The binder covers a largely helical, strongly acidic surface of phosphoribosyl-ATP pyrophosphatase from Pseudomonadota. Beside its glutamates and aspartates lie an aromatic patch, a short loop and a few basic side chains.

Target sequence: MKPPSGQDIFAVLDRALAERSQADAAKSYTASLYAGGTEKICAKISEEADEVVEAAAENDDNHVVHEIADLWFHCMVLLQSRGLNAQAVQDELARRFGVSGHDEKAARHGGGESRHD

Starting minibinder, 94 residues: PLEDLFFRIRGLAREPPAEVAAVLRRAPNSPLIIEGAESLYRRLARRVARFARLGDPALPSAREALEIVRRELEERAPSAPPPLRAEIDRLLSQ

The predicted pose of the binder on its target:
Amino acid sequence: MKPPSGQDIFAVLDRALAERSQADAAKSYTASLYAGGTEKICAKISEEADEVVEAAAENDDNHVVHEIADLWFHCMVLLQSRGLNAQAVQDELARRFGVSGHDEKAARHGGGESRHD
Amino acid sequence: PLEDLFFRIRGLAREPPAEVAAVLRRAPNSPLIIEGAESLYRRLARRVARFARLGDPALPSAREALEIVRRELEERAPSAPPPLRAEIDRLLSQ
Repeated sequence: MKPPSGQDIFAVLDRALAERSQADAAKSYTASLYAGGTEKICAKISEEADEVVEAAAENDDNHVVHEIADLWFHCMVLLQSRGLNAQAVQDELARRFGVSGHDEKAARHGGGESRHD
Repeated sequence: PLEDLFFRIRGLAREPPAEVAAVLRRAPNSPLIIEGAESLYRRLARRVARFARLGDPALPSAREALEIVRRELEERAPSAPPPLRAEIDRLLSQ
């Protein structure tokens, strides 16, 4: 048995959603979203965002989680429809979070490497 | 795939009642799909409550969809794993 490789649910979903980009729309909900295009996918994102807001007004924490999961799923469909994936978003968030602390440290230690214009 | 269908089922909350019925009628009778239908029921119940509060003209349609899902849950609940069956029974007793 192999040790955990660091594979996460987003990586699993990215692979599954990418596979379904080739599927028949009559056989896969994800494929039907791709067939509907950006307009259909964005309409679902807006709907799920509304559900998240409604859930936040309730006193039921599981409801919030369920609605956010729906929103994230449809956002990932949008990413895949554009040739992107959840890793691209994770990389952007990591850049933002690490930039102020990590980059200052790296830039000071690394000298003028990034300044070779 | 069952997880893909789970998201489709939850998304039916904004679809016409006929579409809700058609999708659920053809869905496999698996624990994940039963959980999806229960989850859809909760979504629809919230929409019905909101529409009633706001006087939304979609209220009759949302109520019809909720009843369709209620009947599907009643039919499928005996096949659900005990914890899920208990939750469905509690939910539908409201």

On the binder's first helix, D4 pairs with target R20 and hydrogen bonds to target S28, Y29 and T30, while F7 rests against target Y29, D70 and F73. Binder R10, R14 and the third helix's R43, R46, R47 and R50 face the acidic residues.

All structures and outcomes here are predictions from a structural model, plausible but untested by experiment. Each step makes swaps in the parent sequence, the best binder design so far, and is compared with it.

## Step 1: positions 1, 7 and 42

P to D at position 1, F to Y at position 7 and R to H at position 42 leave predicted affinity about the same. D1 turns a nonpolar contact with target R20 into a salt bridge, and Y7 keeps the old ring's neighbours. H42 reaches target H63 as binder R46 lets go of it, perhaps an even trade. The parent sequence stays.

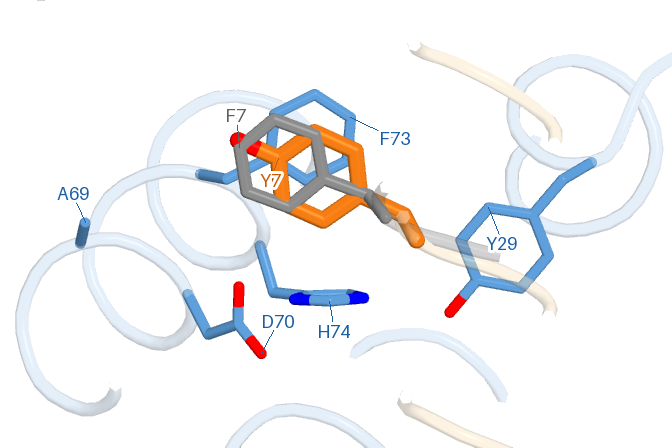
F to Y at position 7, with the old side chain gray, the new one orange, and target Y29, D70 and F73 blue. Throughout, dashed lines are the polar contacts of just the one model drawn; some don't hold up in repeat predictions, and the text doesn't count them.

## Step 2: positions 1 and 50

P to W at position 1 and R to K at position 50 are predicted to be tolerated, without benefit. The large ring leans on target R20 as proline does, and K50 preserves the salt bridge to target E54 with less packing. Neither is kept.

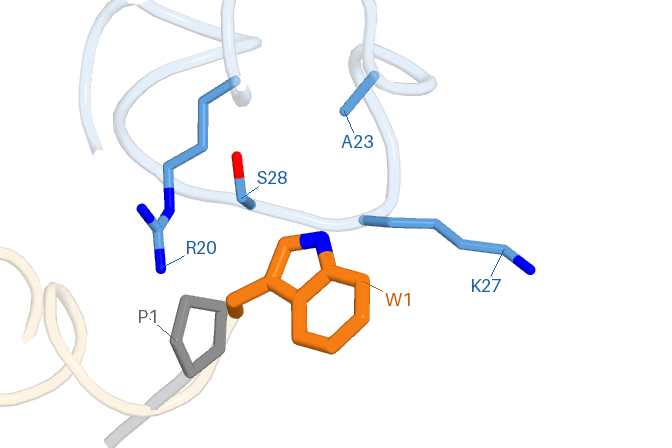
P to W at position 1, near target R20, K27 and S28.

## Step 3: positions 3, 4 and 10

With E to D at position 3, D to F at position 4 and R to P at position 10, predicted affinity hardly moves. D3 still pairs with target R20. F4 trades the aspartate's polar network for packing against target L13, A16, L17 and F73, among others, while P10 forfeits salt bridges to target E67 and D70. Hydrophobic burial may offset these losses. The parent sequence stands.

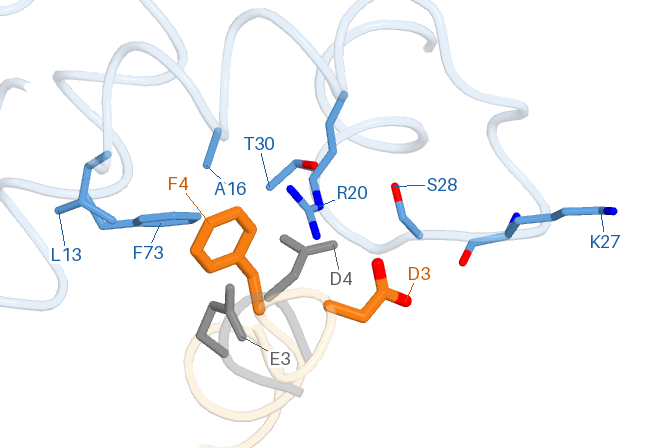
D to F at position 4 and E to D at position 3, with target L13, R20, S28 and F73.

## Step 4: positions 8, 11 and 58

R to H at position 8, G to S at position 11 and A to G at position 58 bring a large predicted gain. H8 lies against target Y29 like the arginine before it. S11 makes a backbone hydrogen bond to target K44, which glycine only grazes, and position 58 is off the interface. Binder F7 loses contact with target D70. Serine may steady the first helix, but no swap can be credited alone. All three enter the parent sequence.

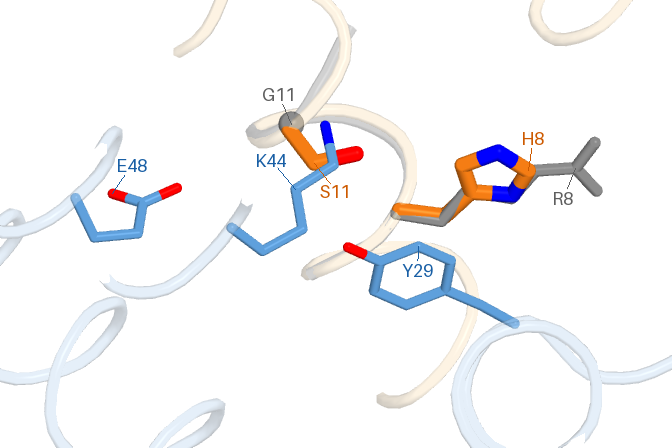
G to S at position 11 and R to H at position 8, with target Y29, K44 and E48.

## Step 5: positions 4, 8 and 11

After D to E at position 4, H to A at position 8 and S to G at position 11, predicted affinity decreases sharply. The longer E4 keeps its hydrogen bonds but loses target R20. A8 and G11 still reach target Y29 and K44, respectively, so those contacts alone probably do not explain the previous gain. The swaps are dropped.

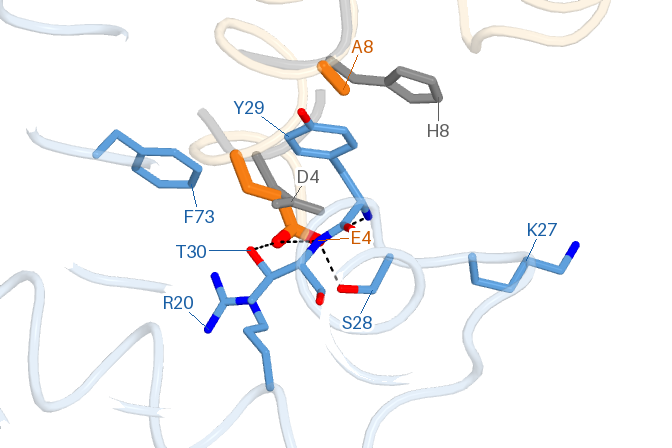
D to E at position 4 and H to A at position 8, with target R20, S28, Y29 and T30.

## Step 6: positions 1 and 7

The variant with P to R at position 1 and F to L at position 7 is expected to be a weaker binder. R1 leaves target R20, possibly through charge repulsion, and binder D4 packs less against that residue. L7 still meets target Y29 and F73, but without an aromatic face. Neither swap is retained.

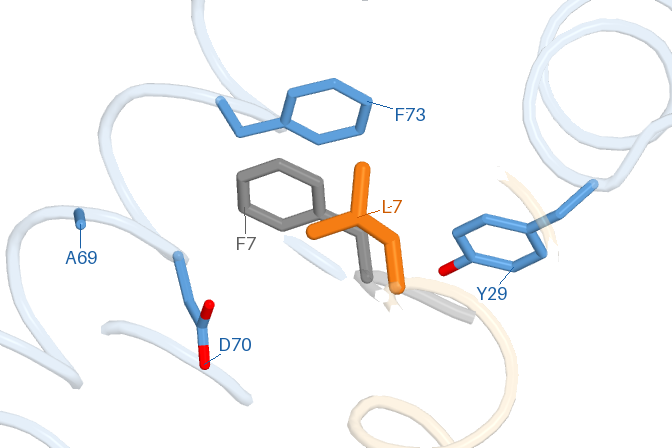
F to L at position 7, beside target Y29, D70 and F73.

## Step 7: positions 7, 36 and 54

F to M at position 7, G to A at position 36 and L to A at position 54 are predicted to be neutral. Flexible M7 keeps the contacts with target Y29 and F73 and adds D70, suggesting that a ring is not essential. Both alanines are outside the interface. The parent sequence is unchanged.

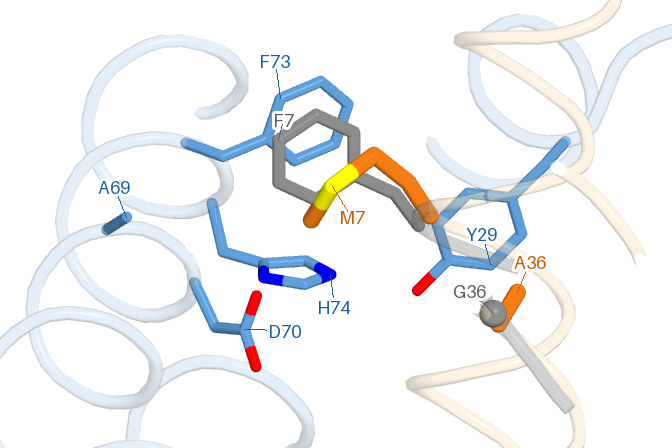
F to M at position 7 and G to A at position 36, with target Y29, D70 and F73.

## Step 8: positions 4, 15 and 43

D to N at position 4, E to K at position 15 and R to Y at position 43 cause a large predicted loss. The variant cannot be placed reliably on the target and is discarded. In the parent sequence, D4 pairs with target R20, E15 with target K44, and R43 with target E48, E67 and D70, so lost charge complementarity is a plausible cause.

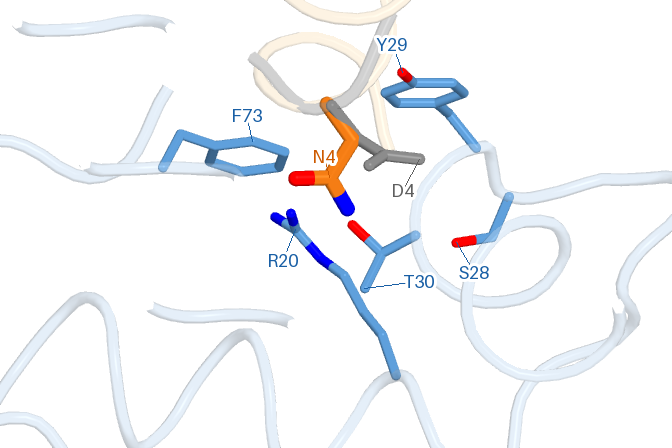
D to N at position 4, overlaid on the parent's pose near target R20, S28, Y29 and T30.

## Step 9: positions 4, 7 and 61

Predicted affinity decreases with D to E at position 4, F to L at position 7 and S to D at position 61. E4 holds its polar bonds, but neither it nor L7 now packs against target Y29, which may account for the decline. Position 61 has no target partner. Nothing carries forward.

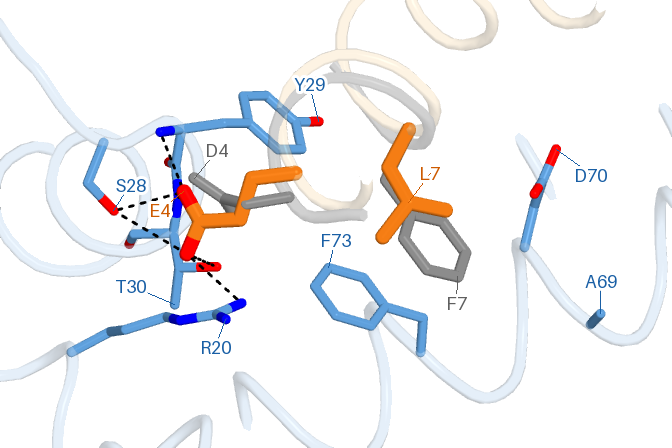
D to E at position 4 and F to L at position 7, with target R20, Y29 and F73.

## Step 10: positions 7 and 43

F to Y at position 7 and R to K at position 43 are predicted to be advantageous. Y7 maintains the packing with target Y29 and F73. K43 keeps salt bridges to target E67 and D70 and switches from E48 to E51, while binder R14 picks up target E54. Lysine may fit this acidic cluster better, though its effect is not isolated. Both join the parent sequence.

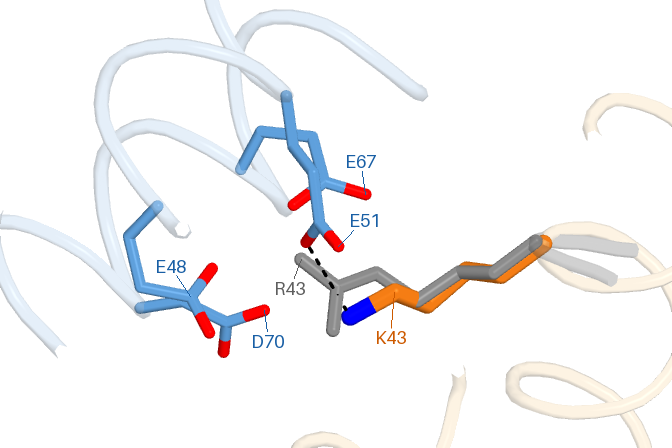
R to K at position 43, among target E48, E51, E67 and D70.

## Step 11: positions 7, 34 and 61

Y to M at position 7, I to A at position 34 and S to D at position 61 are predicted to be very damaging. No dependable binding arrangement emerges, and the swaps are set aside. Methionine is tolerated in step 7, so the cause may lie away from the interface, perhaps in poorer internal packing without I34.

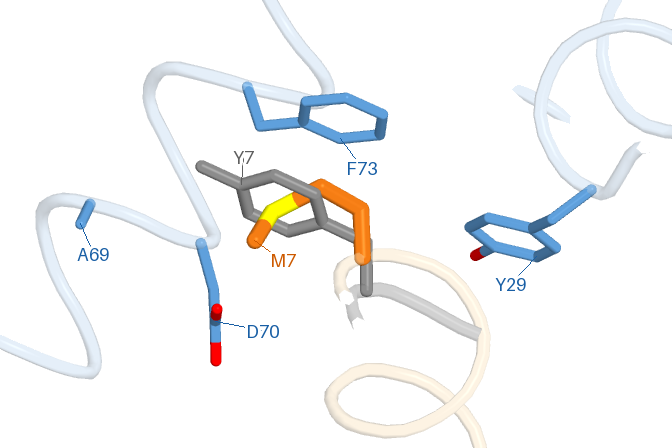
Y to M at position 7, overlaid on the parent's pose beside target Y29, D70 and F73.

## Step 12: positions 42 and 75

R to H at position 42 and E to R at position 75 make little difference to predicted affinity. H42, unlike the arginine, touches target H63, but binder R46 again gives it up. Position 75 stays clear of the target. The parent sequence remains.

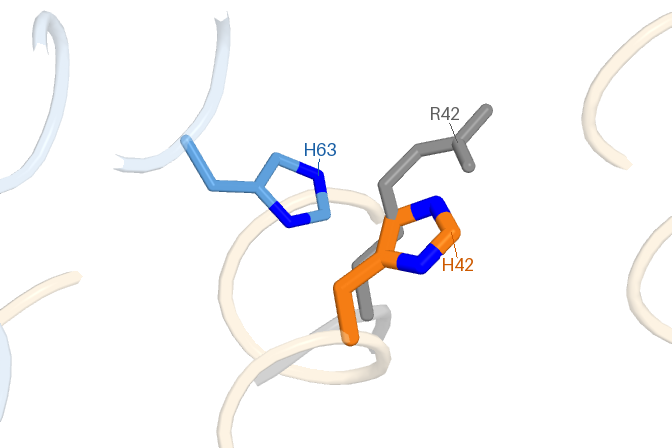
R to H at position 42, next to target H63.

## Step 13: positions 4, 10 and 11

A large predicted loss follows D to N at position 4, R to K at position 10 and S to D at position 11. The variant's placement is uncertain, and it is not kept. N4 lacks the charge that pairs with target R20, K10 may reach target E67 and D70 less well, and D11 adds negative charge near an acidic surface. Any of these could contribute.

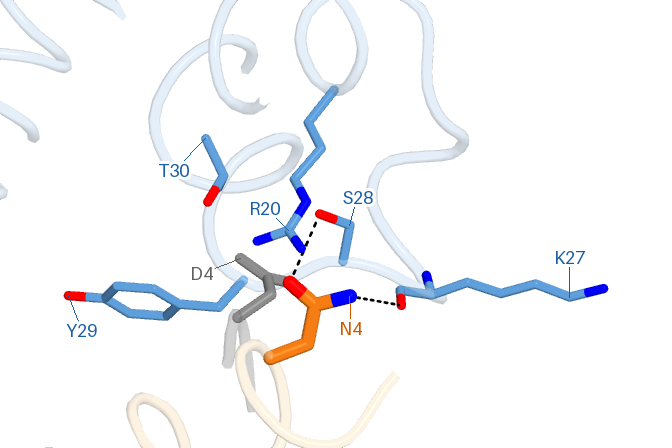
D to N at position 4, with target R20, S28, Y29 and T30.

## Step 14: positions 1, 42 and 50

With P to D at position 1, R to H at position 42 and R to K at position 50, predicted affinity increases. D1 forms a salt bridge with target R20, which proline only brushes. H42 takes over target H63 from binder R46, K50 stays paired with target E54, and binder K43 gains target E48. Each swap appears in an earlier neutral step, so the benefit may depend on the combination or the newer background. All three are adopted.

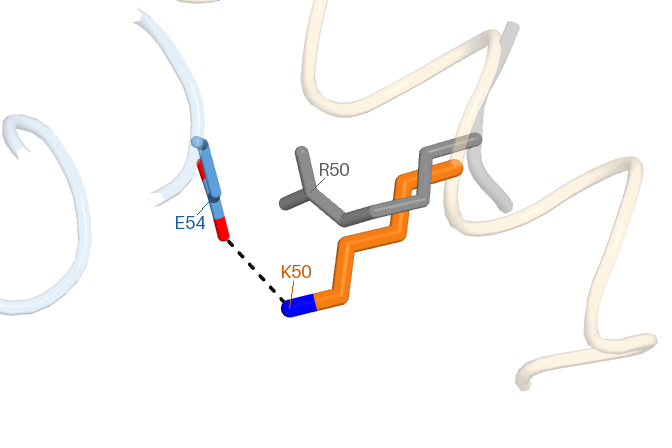
R to K at position 50, facing target E54.

## Step 15: positions 36, 54 and 67

G to A at position 36, L to E at position 54 and E to R at position 67 yield neither a predicted gain nor a loss. None of these binder positions has a stable target contact before or after, although binder K50 loses its bridge to target E54. The parent sequence holds.

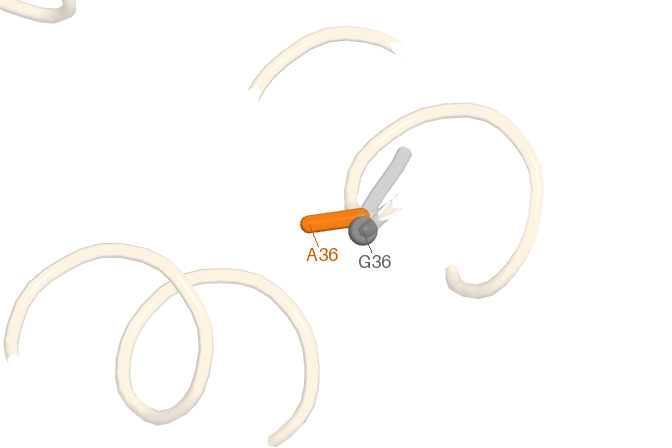
G to A at position 36, with no target residue close enough to draw.

## Step 16: positions 14, 15 and 46

R to S at position 14, E to D at position 15 and R to Y at position 46 are expected to give a weaker binder. D15 still pairs with target K44. S14 hydrogen bonds to target E47 and Y46 to target E58, but the arginines' salt bridges to target D50, E51, E58 and E67 disappear. Neutral donors seem poor substitutes here, and the swaps are dropped.

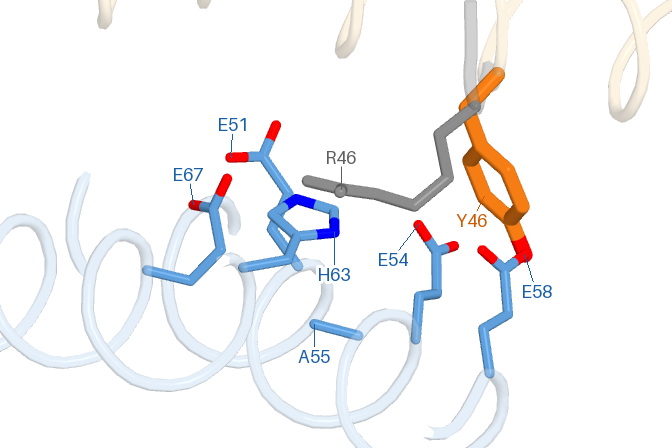
R to Y at position 46, near target E54, E58, H63 and E67.

## Step 17: positions 2 and 66

L to I at position 2 and L to R at position 66 are predicted to be severely damaging. The complex cannot be modelled with confidence. Neither leucine steadily touches the target, so contacts offer no explanation; a charge at position 66 might disrupt the binder's core. Neither swap is kept.

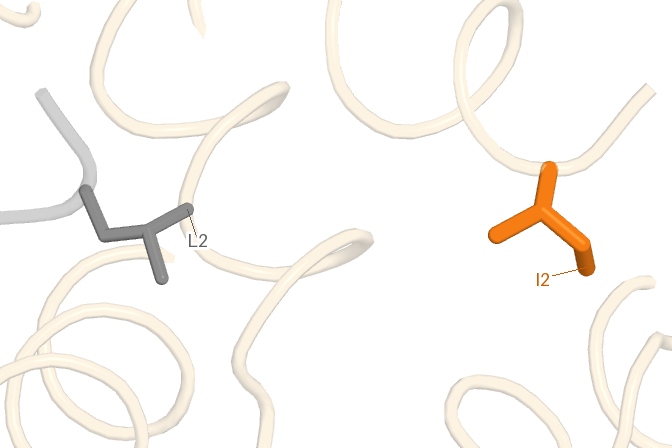
L to I at position 2, overlaid on the parent's pose, with no target residue nearby.

## The resulting design

The best design combines the swaps of steps 4, 10 and 14. Its interface is confidently modelled, and it is expected to be a much stronger binder than the starting design.

Final sequence: DLEDLFYHIRSLAREPPAEVAAVLRRAPNSPLIIEGAESLYHKLARRVAKFARLGDPGLPSAREALEIVRRELEERAPSAPPPLRAEIDRLLSQ

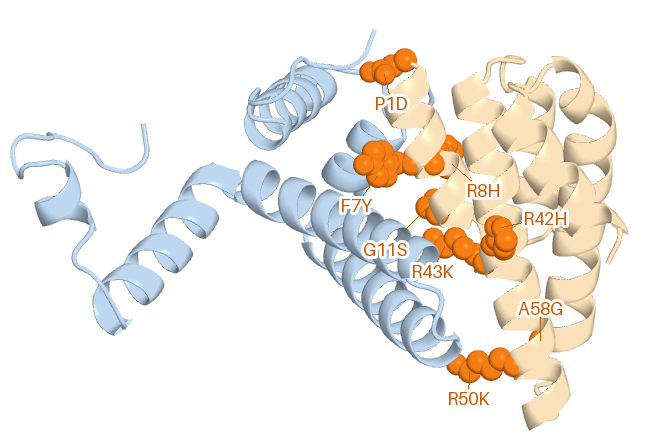
The final complex, with the target pale blue, the binder pale orange and side chains that differ from the start as orange spheres.

## What this target wants

The predictions favor acidic residues at binder positions 1, 3 and 4, around target R20. Aspartate suits position 4, where it also bonds to the backbone of target Y29 and T30, though phenylalanine is tolerated in one combination. They favor tyrosine or phenylalanine at position 7, against target Y29 and F73, with binder H8 and S11 alongside.

Across the acidic helices, they favor positive side chains, namely binder R10, R14, K43, R46 and either lysine or arginine at position 50, with H42 meeting target H63.

Since swaps always come in groups, the cautions are tentative. Variants fare worse in the predictions when they carry glutamate or asparagine at position 4 or leucine at position 7, lose positive charge at positions 14, 43 or 46, or replace binder I34 or L66, which may support the fold.